Antibody Fv variants against the cell shape determination protein CcmA

The starting design was an antibody Fv set against CcmA, a cell shape determination protein from Gammaproteobacteria. All structures and outcomes described here were computed from models of the interface, and none was measured.

Target sequence: MSIEHGKIEGDIEITSEFKMHGMFTGNVTVKQGGHLILHGMAAKSLTVEPGAVVEVPGMVTGNVVNNGGTLHIAGTVSGQVIENSGETNISENAALG

Starting design: VH: QVQLQESGAELMKPGASVKLSCKTSGYTFTEFFMEWLKQRPGHGLEWVGEIFPKDGEAKYNEKFKGRATFTADTSSNMAYMQLSSLTTEDSAIYYCAREDVDANGSLAYWGQGTSVTVSS VL: DIVMTQSPSSLSVSAGEKVTLSCKSSQSLLDDIFGRKYLAWYQQKPGQAPKLLIYGASTRYSGVPDRFTGSGSGTDFTLTISSVQAEDLAVYYCQNSLGDIFTFGAGTKLELK

Folding the sequences together gives this model.
Amino acid sequence: MSIEHGKIEGDIEITSEFKMHGMFTGNVTVKQGGHLILHGMAAKSLTVEPGAVVEVPGMVTGNVVNNGGTLHIAGTVSGQVIENSGETNISENAALG
Amino acid sequence: QVQLQESGAELMKPGASVKLSCKTSGYTFTEFFMEWLKQRPGHGLEWVGEIFPKDGEAKYNEKFKGRATFTADTSSNMAYMQLSSLTTEDSAIYYCAREDVDANGSLAYWGQGTSVTVSS
Amino acid sequence: DIVMTQSPSSLSVSAGEKVTLSCKSSQSLLDDIFGRKYLAWYQQKPGQAPKLLIYGASTRYSGVPDRFTGSGSGTDFTLTISSVQAEDLAVYYCQNSLGDIFTFGAGTKLELK
């Protein structure tokens, strides 16, 4: 299990455990089996699918969309948090746009 | 421009504790990990650990676990490293550093270093 | 932990000569998913903090002169200085940035005759 410290170009789908300290430049989709811990930044939108687990202590510049996963936001979301289904927990100190 | 300014030299006795600071400017402090490194004469560079200032999450090199403590003050953009139970092996220059995501997360930004001397 | 081994420990050359510094890792620093090489080189001049020279094994950081060339893959990496200049007197460190812990080589001290 590795921590990514650098920039990842383009859209990405995450299907396993992924610790991100760097930056995603594209849209990020976390699918079933995926567990994203984002301390860094997603420059566009982040989508959480059923069976995914996502923790955002860092930043998402676009929207965060929960379509049925488990989502915890402790950091910053500049766009909207869209709760279509699943469980979304937003920390008291989170900064939402 | 990113700037990391470290605290001044410290002269310590064995068994004491020291707290080093790293004042940051030129970037959003809460969005990046702060790295701490140790450099002993003749021994090169050792990673001590890191802290994420927004939530205070820290990870330590096992060699320093239990003796090193990282904190961050987000109101003043200050990172701190406290090192306890000092021995002469802790005499070193300590750096704070920050990753550059455009360089694969390599350490592009460094403080000037803080010299710690532990002697009886 | 990934062990980084540098050789030689020190090197003395004349200005204008070509030098090659070796760095070996105990496991591959190539990430197959992203195709990245998680190896960096740093230069530390006397009395100064380290400076990033090379990242991704072969990409020069901003402001680094053309005479510095990184190469290698997997576990074997080199830093080449094509024509050593007086200001290149320094210790050179390689560093792995793969995984949870950053580890550095012991350094190669470059001296000029």
């Amino acid at each position: 299990m590795s921590i990514e410290h650098g920039k990842i170009e383009g859209d990405i789908e995450i299907t396993s455990e992924f610790k991100m300290h760097g930056m995603f430049t594209g849209n990020v989709t976390v699918k079933q089996g995926g567990h994203l811990i984002l301390h860094g930044m997603a420059a566009k939108s982040l989508t959480v699918e059923p069976g995914a687990v996502v923790e955002v202590p860092g930043m998402v510049t676009g929207n965060v969309v929960n379509n049925g996963g488990t989502l915890h936001i402790a950091g910053t979301v500049s766009g909207q948090v869209i709760e279509n289904s699943g469980e979304t927990n937003i920390s008291e100190n989170a900064a939402l746009g | 421009q990113v700037q990391l300014q470290e605290s001044g030299a410290e002269l310590m006795k064995p068994g004491a504790s020291v707290k080093l600071s790293c004042k940051t400017s030129g970037y959003t402090f809460t969005e990046f990990f702060m790295e701490w490194l140790k450099q002993r004469p003749g021994h090169g560079l050792e990673w001590v650990g890191e802290i994420f200032p927004k939530d205070g999450e820290a990870k330590y090199n096992e060699k320093f676990k239990g003796r090193a403590t990282f904190t961050a003050d987000t109101s003043s953009n200050m990172a701190y490293m406290q090192l306890s139970s000092l021995t002469t092996e802790d005499s070193a220059i300590y750096y704070c550093a920050r990753e550059d995501v455009d360089a694969n997360g390599s350490l592009a930004y460094w403080g000037q270093g803080t010299s710690v001397t532990v002697s009886s | 932990d990934i062990v980084m081994t540098q050789s030689p420990s020190s090197l003395s050359v004349s200005a204008g000569e070509k030098v090659t510094l070796s760095c070996k890792s105990s496991q591959s620093l190539l990430d197959d998913i992203f195709g990245r090489k998680y190896l960096a080189w740093y230069q530390q001049k006397p009395g100064q903090a380290p400076k990033l020279l090379i990242y991704g094994a072969s990409t020069r950081y901003s402001g680094v002169p053309d005479r510095f060339t990184g190469s290698g893959s997997g576990t074997d990496f080199t830093l080449t200085i094509s024509s050593v200049q007086a200001e290149d007197l320094a210790v050179y460190y390689c560093q792995n940035s793969l995984g949870d812990i950053f580890t550095f080589g012991a350094g190669t001290k470059l001296e000029l005759k």

Numbering is sequential along each chain and follows no antibody scheme. Antibody residues are marked heavy or light, and unmarked residues belong to the target.

In CDR-H1, heavy Phe33 rested against the target's His21 and His39. In CDR-H2, heavy Phe52 also met His39, while heavy Glu57 and heavy Lys54 hydrogen-bonded to His39 and Thr76, respectively. In CDR-H3, heavy Glu99 hydrogen-bonded to His5, heavy Val101 paired backbone to backbone with Lys7, and heavy Asp102 formed a salt bridge with that lysine. Light Arg36 and light Tyr38 engaged Glu4, light Phe34 covered Ile8, Ile12 and Phe18, and light Phe102 lay against His5.

1. Heavy F33Y with light R36Y ranked lower than the starting design, which remained the parent sequence. The CDR-H1 phenylalanine had touched His21 and His39, and the CDR-L1 arginine had made a salt bridge with Glu4 and a hydrogen bond to the Lys7 backbone. Tyrosine cannot supply that charge, but the variant could not be placed reliably on the target, so the cause stayed uncertain.

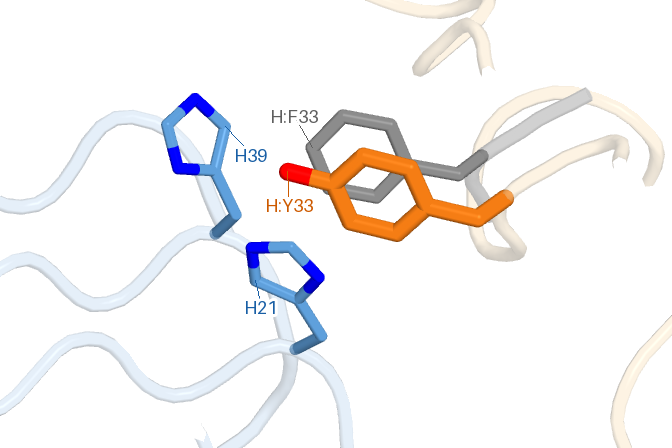
Heavy F33Y beside His21 and His39, with the old side chain in gray, the new one in orange and the target's residues in blue. Dashes in these pictures mark polar contacts in a single prediction; only those that persist from model to model count as bonds in the text.

2. Heavy K54R with heavy V101R was predicted to be advantageous. In CDR-H2, heavy Arg54 exchanged the hydrogen bond to Thr76 for bonds to the backbone of Pro57 and Gly58. Heavy Arg101 bonded to the His21 backbone and lay along Gly22 and Gly40, although the pairing with Lys7 was absent from this model. Arginine plausibly suited these loops because glycine leaves backbone carbonyls accessible. Both mutations were carried forward.

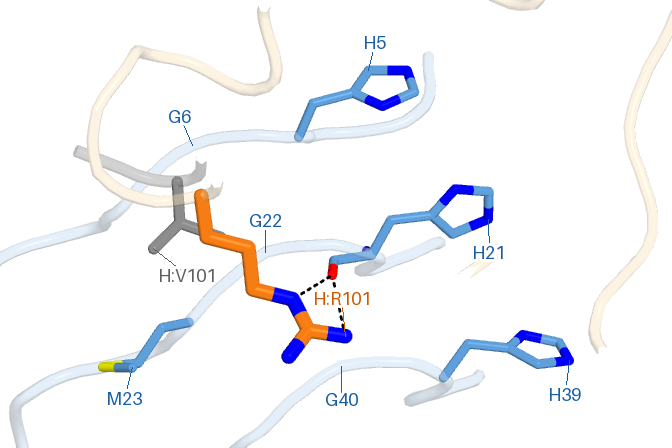
Heavy V101R among target residues including His21, Gly22 and Gly40.

3. With heavy E31F and heavy E99K, the variant scored far above the parent sequence and replaced it. In CDR-H1, the glutamate had touched Met59, whereas heavy Phe31 reached both Met41 and Met59, a natural match for a nonpolar ring. Heavy Lys99 contacted and hydrogen-bonded to His5 just as the glutamate had. Nearby, heavy Arg54 gave up Pro57 and gained bonds to the backbone of Ala74, Gly75 and Asn93. Better packing or the removal of negative charge may have helped, but neither mutation was tested alone.

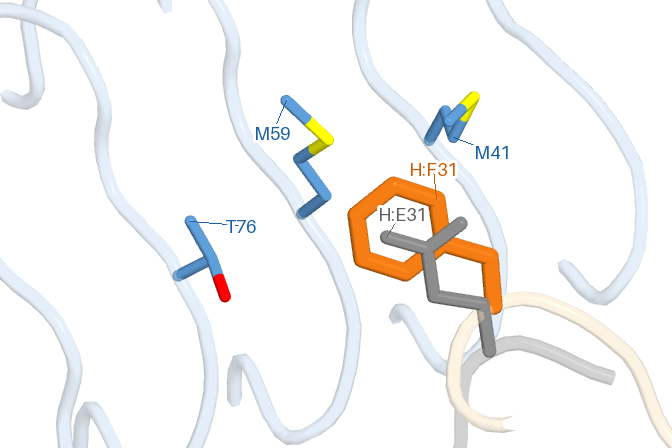
Heavy E31F with target Met41, Met59 and Thr76.

4. Heavy K99S and heavy R101S together were expected to reduce affinity sharply. Heavy Ser99 made no lasting contact with the target. Heavy Ser101 touched Gly6 and kept the backbone pairing with Lys7 that the parent sequence now showed, but lost the arginine's bonds to His21 and Gly22. Serine was probably too short to reach these partners from CDR-H3, and the pair was dropped.

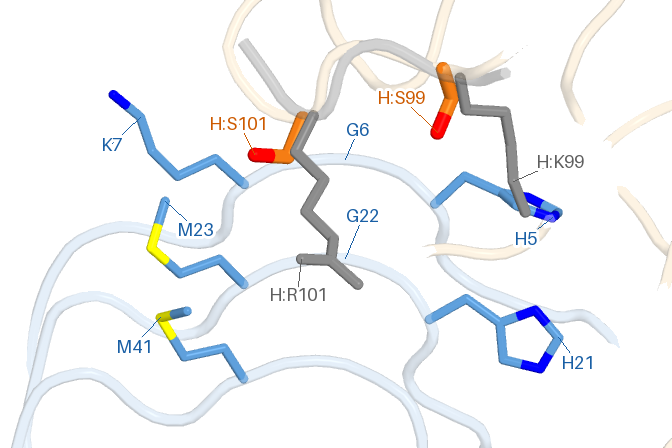
Heavy K99S and R101S near target His5, Gly6, Lys7, His21 and Gly22.

5. Light Y38K, a lone mutation in CDR-L1, ranked higher and entered the parent sequence. The tyrosine had leaned on Glu4 and hydrogen-bonded to it, and the lysine formed a salt bridge instead. This charge pairing apparently outweighed both the approach of light Asp31 to the similarly charged Glu4 and the loss of contact between heavy Phe31 and Met41.

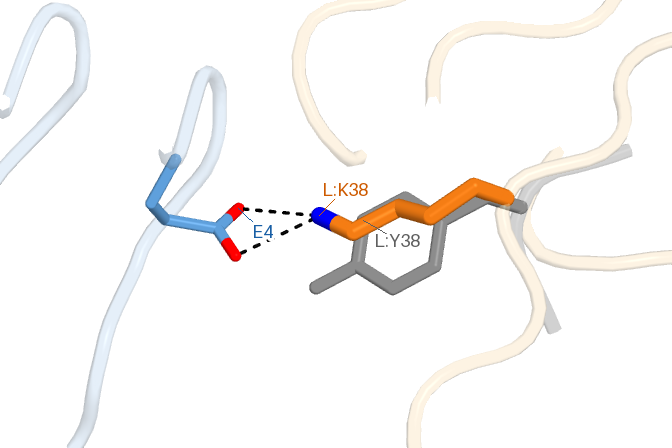
Light Y38K next to target Glu4.

6. The combination of heavy R54S and light G99T was expected to enhance affinity, and both were kept. Heavy Ser54 traded the arginine's bonds to Ala74, Gly75 and Asn93 for a bond to the Pro57 backbone. In CDR-L3, light Thr99 preserved the glycine's backbone bond to His5. The benefit may have come through their neighbours, since heavy Asp55 settled against Pro57 and light Asp100 gained a salt bridge with Lys19.

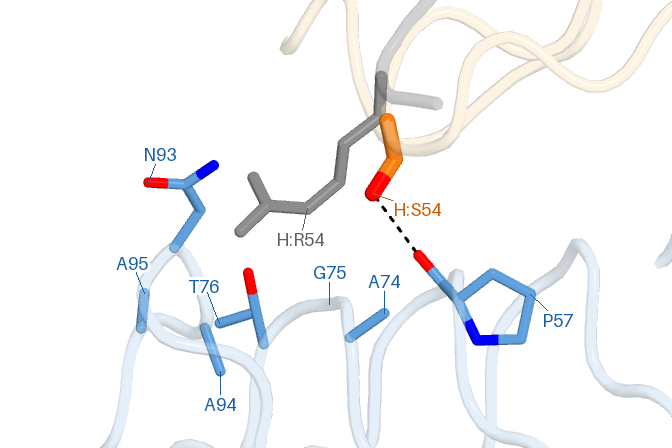
Heavy R54S with target residues including Pro57, Ala74, Gly75 and Asn93.

7. Heavy D55K with light T99F scored far below the parent sequence. Heavy Asp55 had hydrogen-bonded to His39 and touched Pro57, but the lysine reached to Asn93 and Ala95 instead. Heavy Phe52 and heavy Ser54 also lost Pro57, and heavy Arg101 lost its bond to His21. Light Phe99 kept the backbone bond to His5, so the disturbance of CDR-H2 seemed the likelier cause.

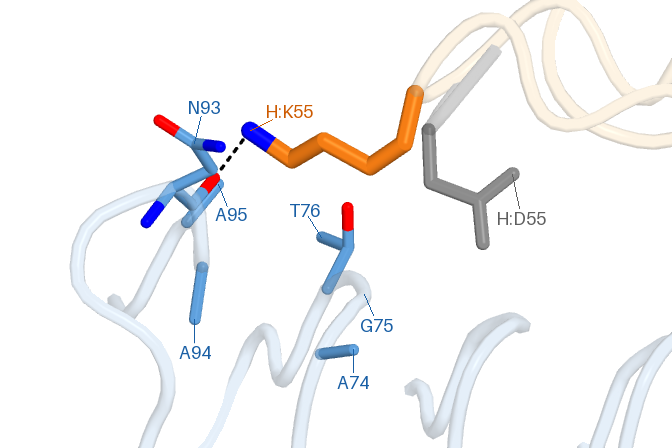
Heavy D55K near target Ala74 to Thr76 and Asn93 to Ala95, with the old binder laid onto the new pose.

8. Heavy F31L and heavy D102V were predicted to be tolerated, leaving the parent sequence in place. Heavy Leu31 touched Met41 and Gly58 as well as Met59. Heavy Val102 stayed against Lys7 without the salt bridge, and heavy Lys99 gained a hydrogen bond to His21. Either the ring and the charge were both dispensable, or gains and losses cancelled.

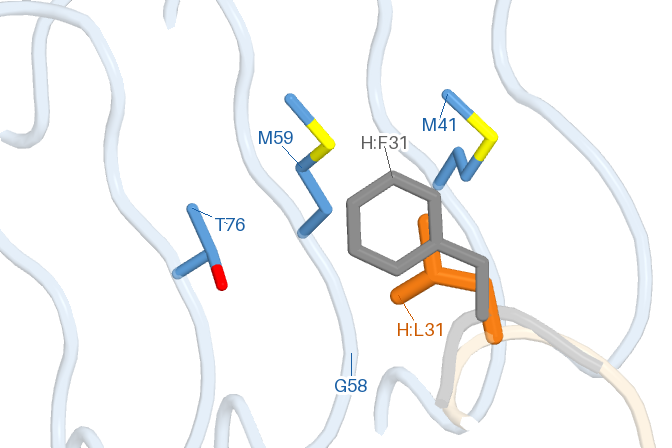
Heavy F31L with target Met41, Gly58, Met59 and Thr76.

9. A variant carrying heavy S54V and heavy R101H ranked about level with the parent sequence and was not adopted. Heavy Val54 replaced a hydrogen bond with nonpolar contact at Pro57 and Ala74. Heavy His101 kept the bonds to Lys7 and His21 and lay against Gly22 and Met23, though it no longer bonded to Gly22. The new packing may have offset those losses and that of the salt bridge between light Asp100 and Lys19.

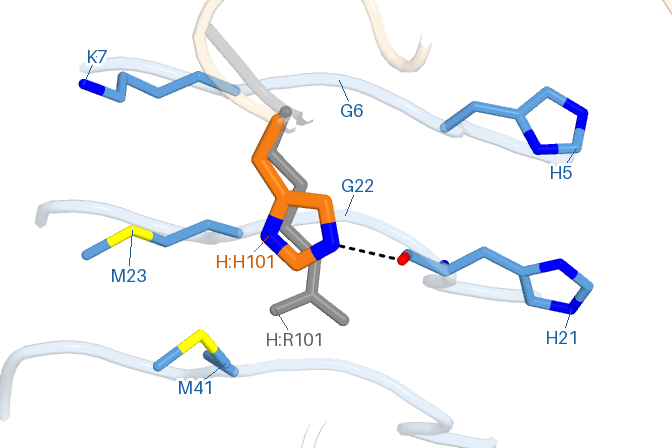
Heavy R101H among target residues including Lys7, His21, Gly22 and Met23.

10. Heavy F52W with light F34I was predicted to be damaging. The tryptophan added contact with Gly40 and a bond to the Pro57 backbone, but heavy Ser54 lost Pro57 and heavy Asp55 lost both His39 and Pro57. Light Ile34 reached only Ile8, leaving Ile12 and Phe18. Crowding in CDR-H2, poorer cover of the hydrophobic patch, or both could have been responsible.

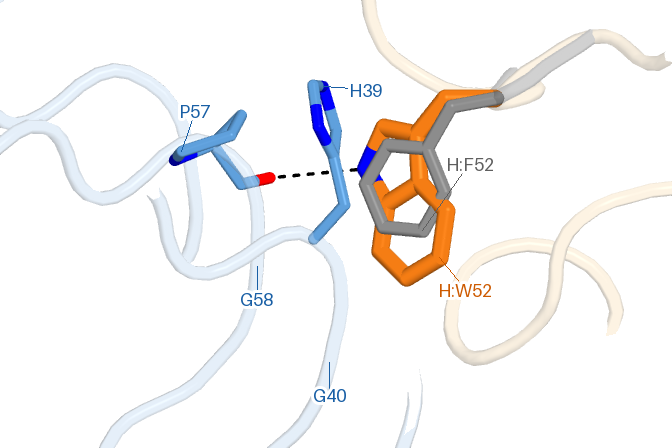
Heavy F52W with target His39, Gly40, Pro57 and Gly58.

11. Pairing heavy D55F with heavy K99N gave a variant that ranked far lower than the parent sequence. Heavy Phe55 rested on Pro57 and Ala74 but could not hydrogen-bond to His39, a role taken up by heavy Glu57. Heavy Asn99 only grazed His5, and light Thr99 lost its backbone bond to the same residue. The interface appeared to have loosened in separate regions at once.

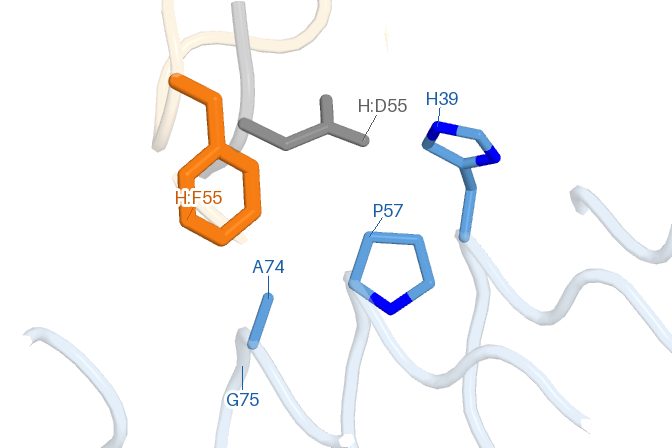
Heavy D55F with target His39, Pro57, Ala74 and Gly75.

12. For heavy K99H with heavy D102Y, a large drop in affinity was predicted. Heavy His99 still touched His5 but made no hydrogen bond, and heavy Tyr102 lay against Lys7 and Met23 without a salt bridge. Heavy Phe52 and heavy Ser54 also slipped off Pro57. Because losing that salt bridge had been tolerated in variant 8, the missing lysine or the tyrosine's bulk was the more plausible explanation.

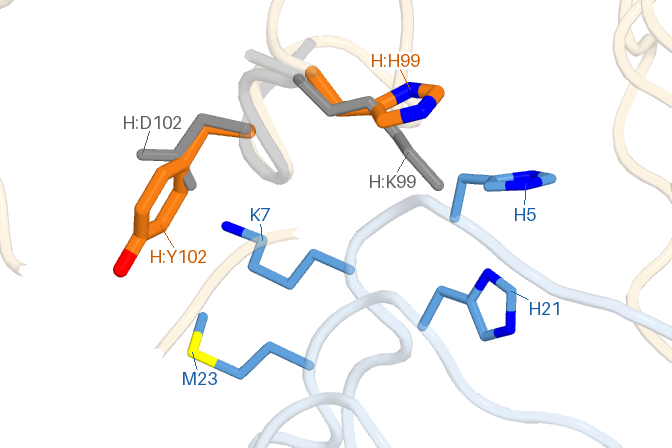
Heavy K99H and D102Y with target His5, Lys7, His21 and Met23.

13. Heavy F52L and heavy D55N, both in CDR-H2, scored far below the parent sequence. The leucine kept His39 but not Pro57 or Gly58. The asparagine, although close to aspartate in shape, lost the hydrogen bond to His39 and scarcely reached Pro57. A new bond from heavy Glu57 to His39 did not compensate, suggesting that the ring, the carboxylate or both mattered.

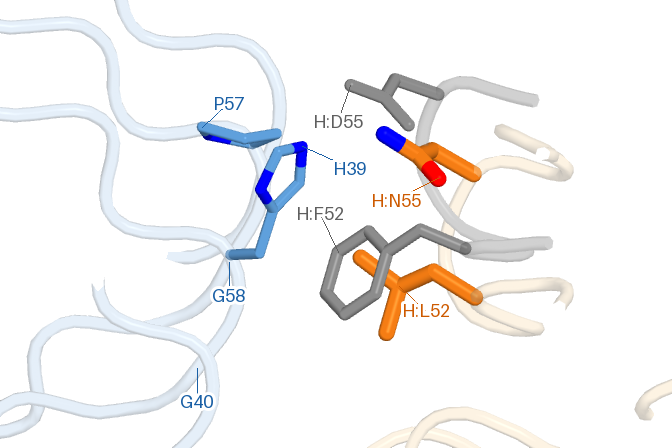
Heavy F52L and D55N with target His39, Gly40, Pro57 and Gly58.

14. Heavy F52Y with heavy E57V was expected to leave affinity about unchanged, and the parent sequence stood. The tyrosine met His39, Pro57 and Gly58 just as phenylalanine had. Heavy Glu57 had merely rested against His39 in the parent sequence, and valine did the same, so its charge seemed unnecessary.

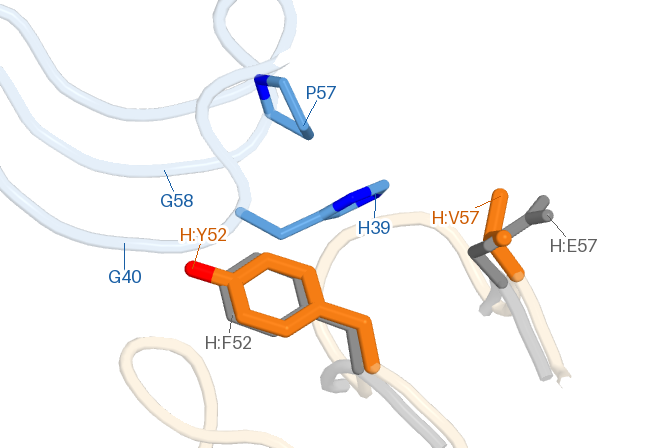
Heavy F52Y and E57V with target His39, Gly40, Pro57 and Gly58.

15. The variant with heavy D55E and light F102I ranked lower. Glutamate retained the charge but, being one carbon longer, perhaps no longer fitted: it lost the bond to His39 and only brushed Pro57 and Ala74. In CDR-L3, light Ile102 did not maintain the ring's contact with His5, and light Thr99 lost its bond there too. Either mutation could have accounted for the decline.

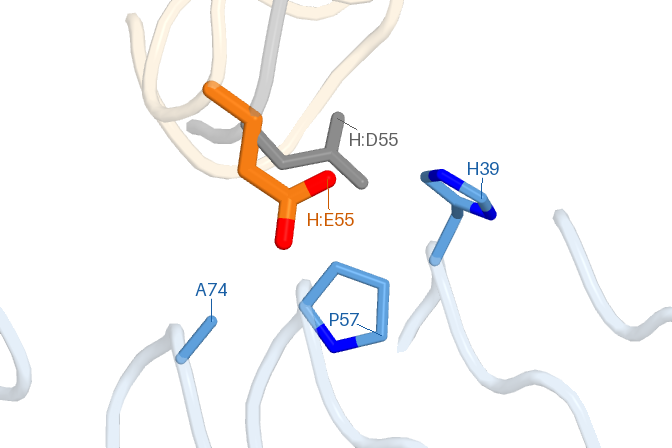
Heavy D55E with target His39, Pro57 and Ala74.

16. Heavy K99R combined with heavy R101D was predicted to be severely damaging. Heavy Arg99 touched His5 and His21 but lacked the lysine's hydrogen bond. Heavy Asp101 kept the backbone pairing with Lys7 and lost the bonds to His21 and Gly22, presumably because a carboxylate cannot donate hydrogen bonds to backbone carbonyls. Keeping a positive charge at heavy position 99 was not enough in this pairing.

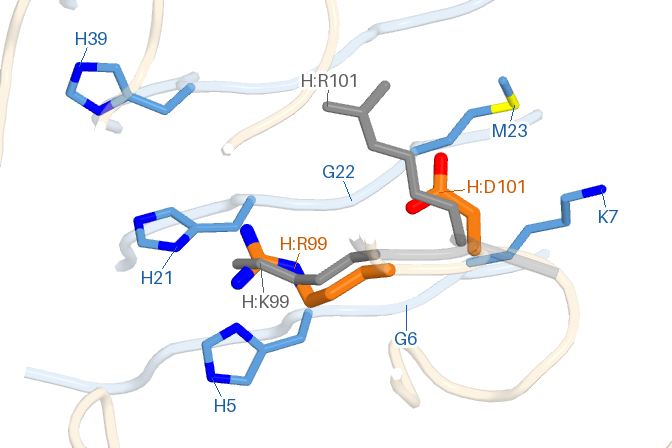
Heavy K99R and R101D near target His5, Lys7, His21 and Gly22.

The best design was variant 6, which ranked far higher than the start and had a confidently predicted interface. It carried heavy E31F, K54S, E99K and V101R, with light Y38K and G99T.

Final design: VH: QVQLQESGAELMKPGASVKLSCKTSGYTFTFFFMEWLKQRPGHGLEWVGEIFPSDGEAKYNEKFKGRATFTADTSSNMAYMQLSSLTTEDSAIYYCARKDRDANGSLAYWGQGTSVTVSS VL: DIVMTQSPSSLSVSAGEKVTLSCKSSQSLLDDIFGRKKLAWYQQKPGQAPKLLIYGASTRYSGVPDRFTGSGSGTDFTLTISSVQAEDLAVYYCQNSLTDIFTFGAGTKLELK

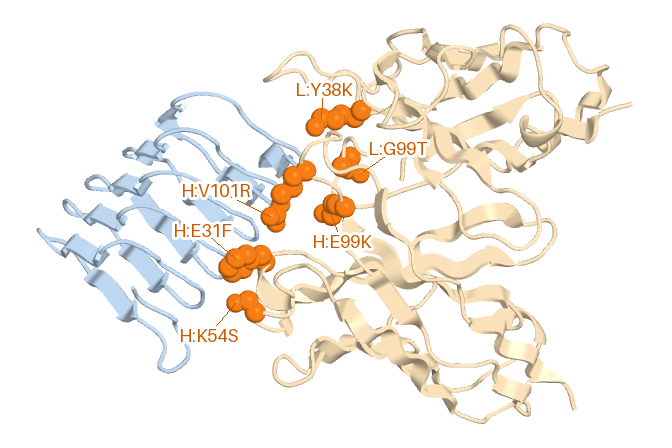
The final complex, with the target in pale blue, the binder in pale orange and the side chains that differ from the start as orange spheres.

The predictions favored a binder anchored on the target's Glu4 to Lys7 stretch. Glu4 suited positive partners, light Arg36 and light Lys38, and the latter was the only gain isolated by a single mutation. His5 suited a hydrogen bond from heavy Lys99 and the ring of light Phe102. Heavy position 101 did best with a donor able to reach the His21 backbone, either arginine or histidine.

Around His39 and Pro57, the models preferred phenylalanine or tyrosine at heavy 52, a small residue at heavy 54 and aspartate at heavy 55. They also favored nonpolar cover, with phenylalanine or leucine at heavy 31 over Met59 and phenylalanine at light 34 over Ile8, Ile12 and Phe18. Heavy 57 and 102 accepted valine.

The changes to avoid, all inferred from paired mutations, were replacing heavy Lys99 or heavy Asp55 even with close relatives, putting serine or aspartate at heavy 101, putting leucine or tryptophan at heavy 52, and trading the rings at light 34 or 102 for isoleucine.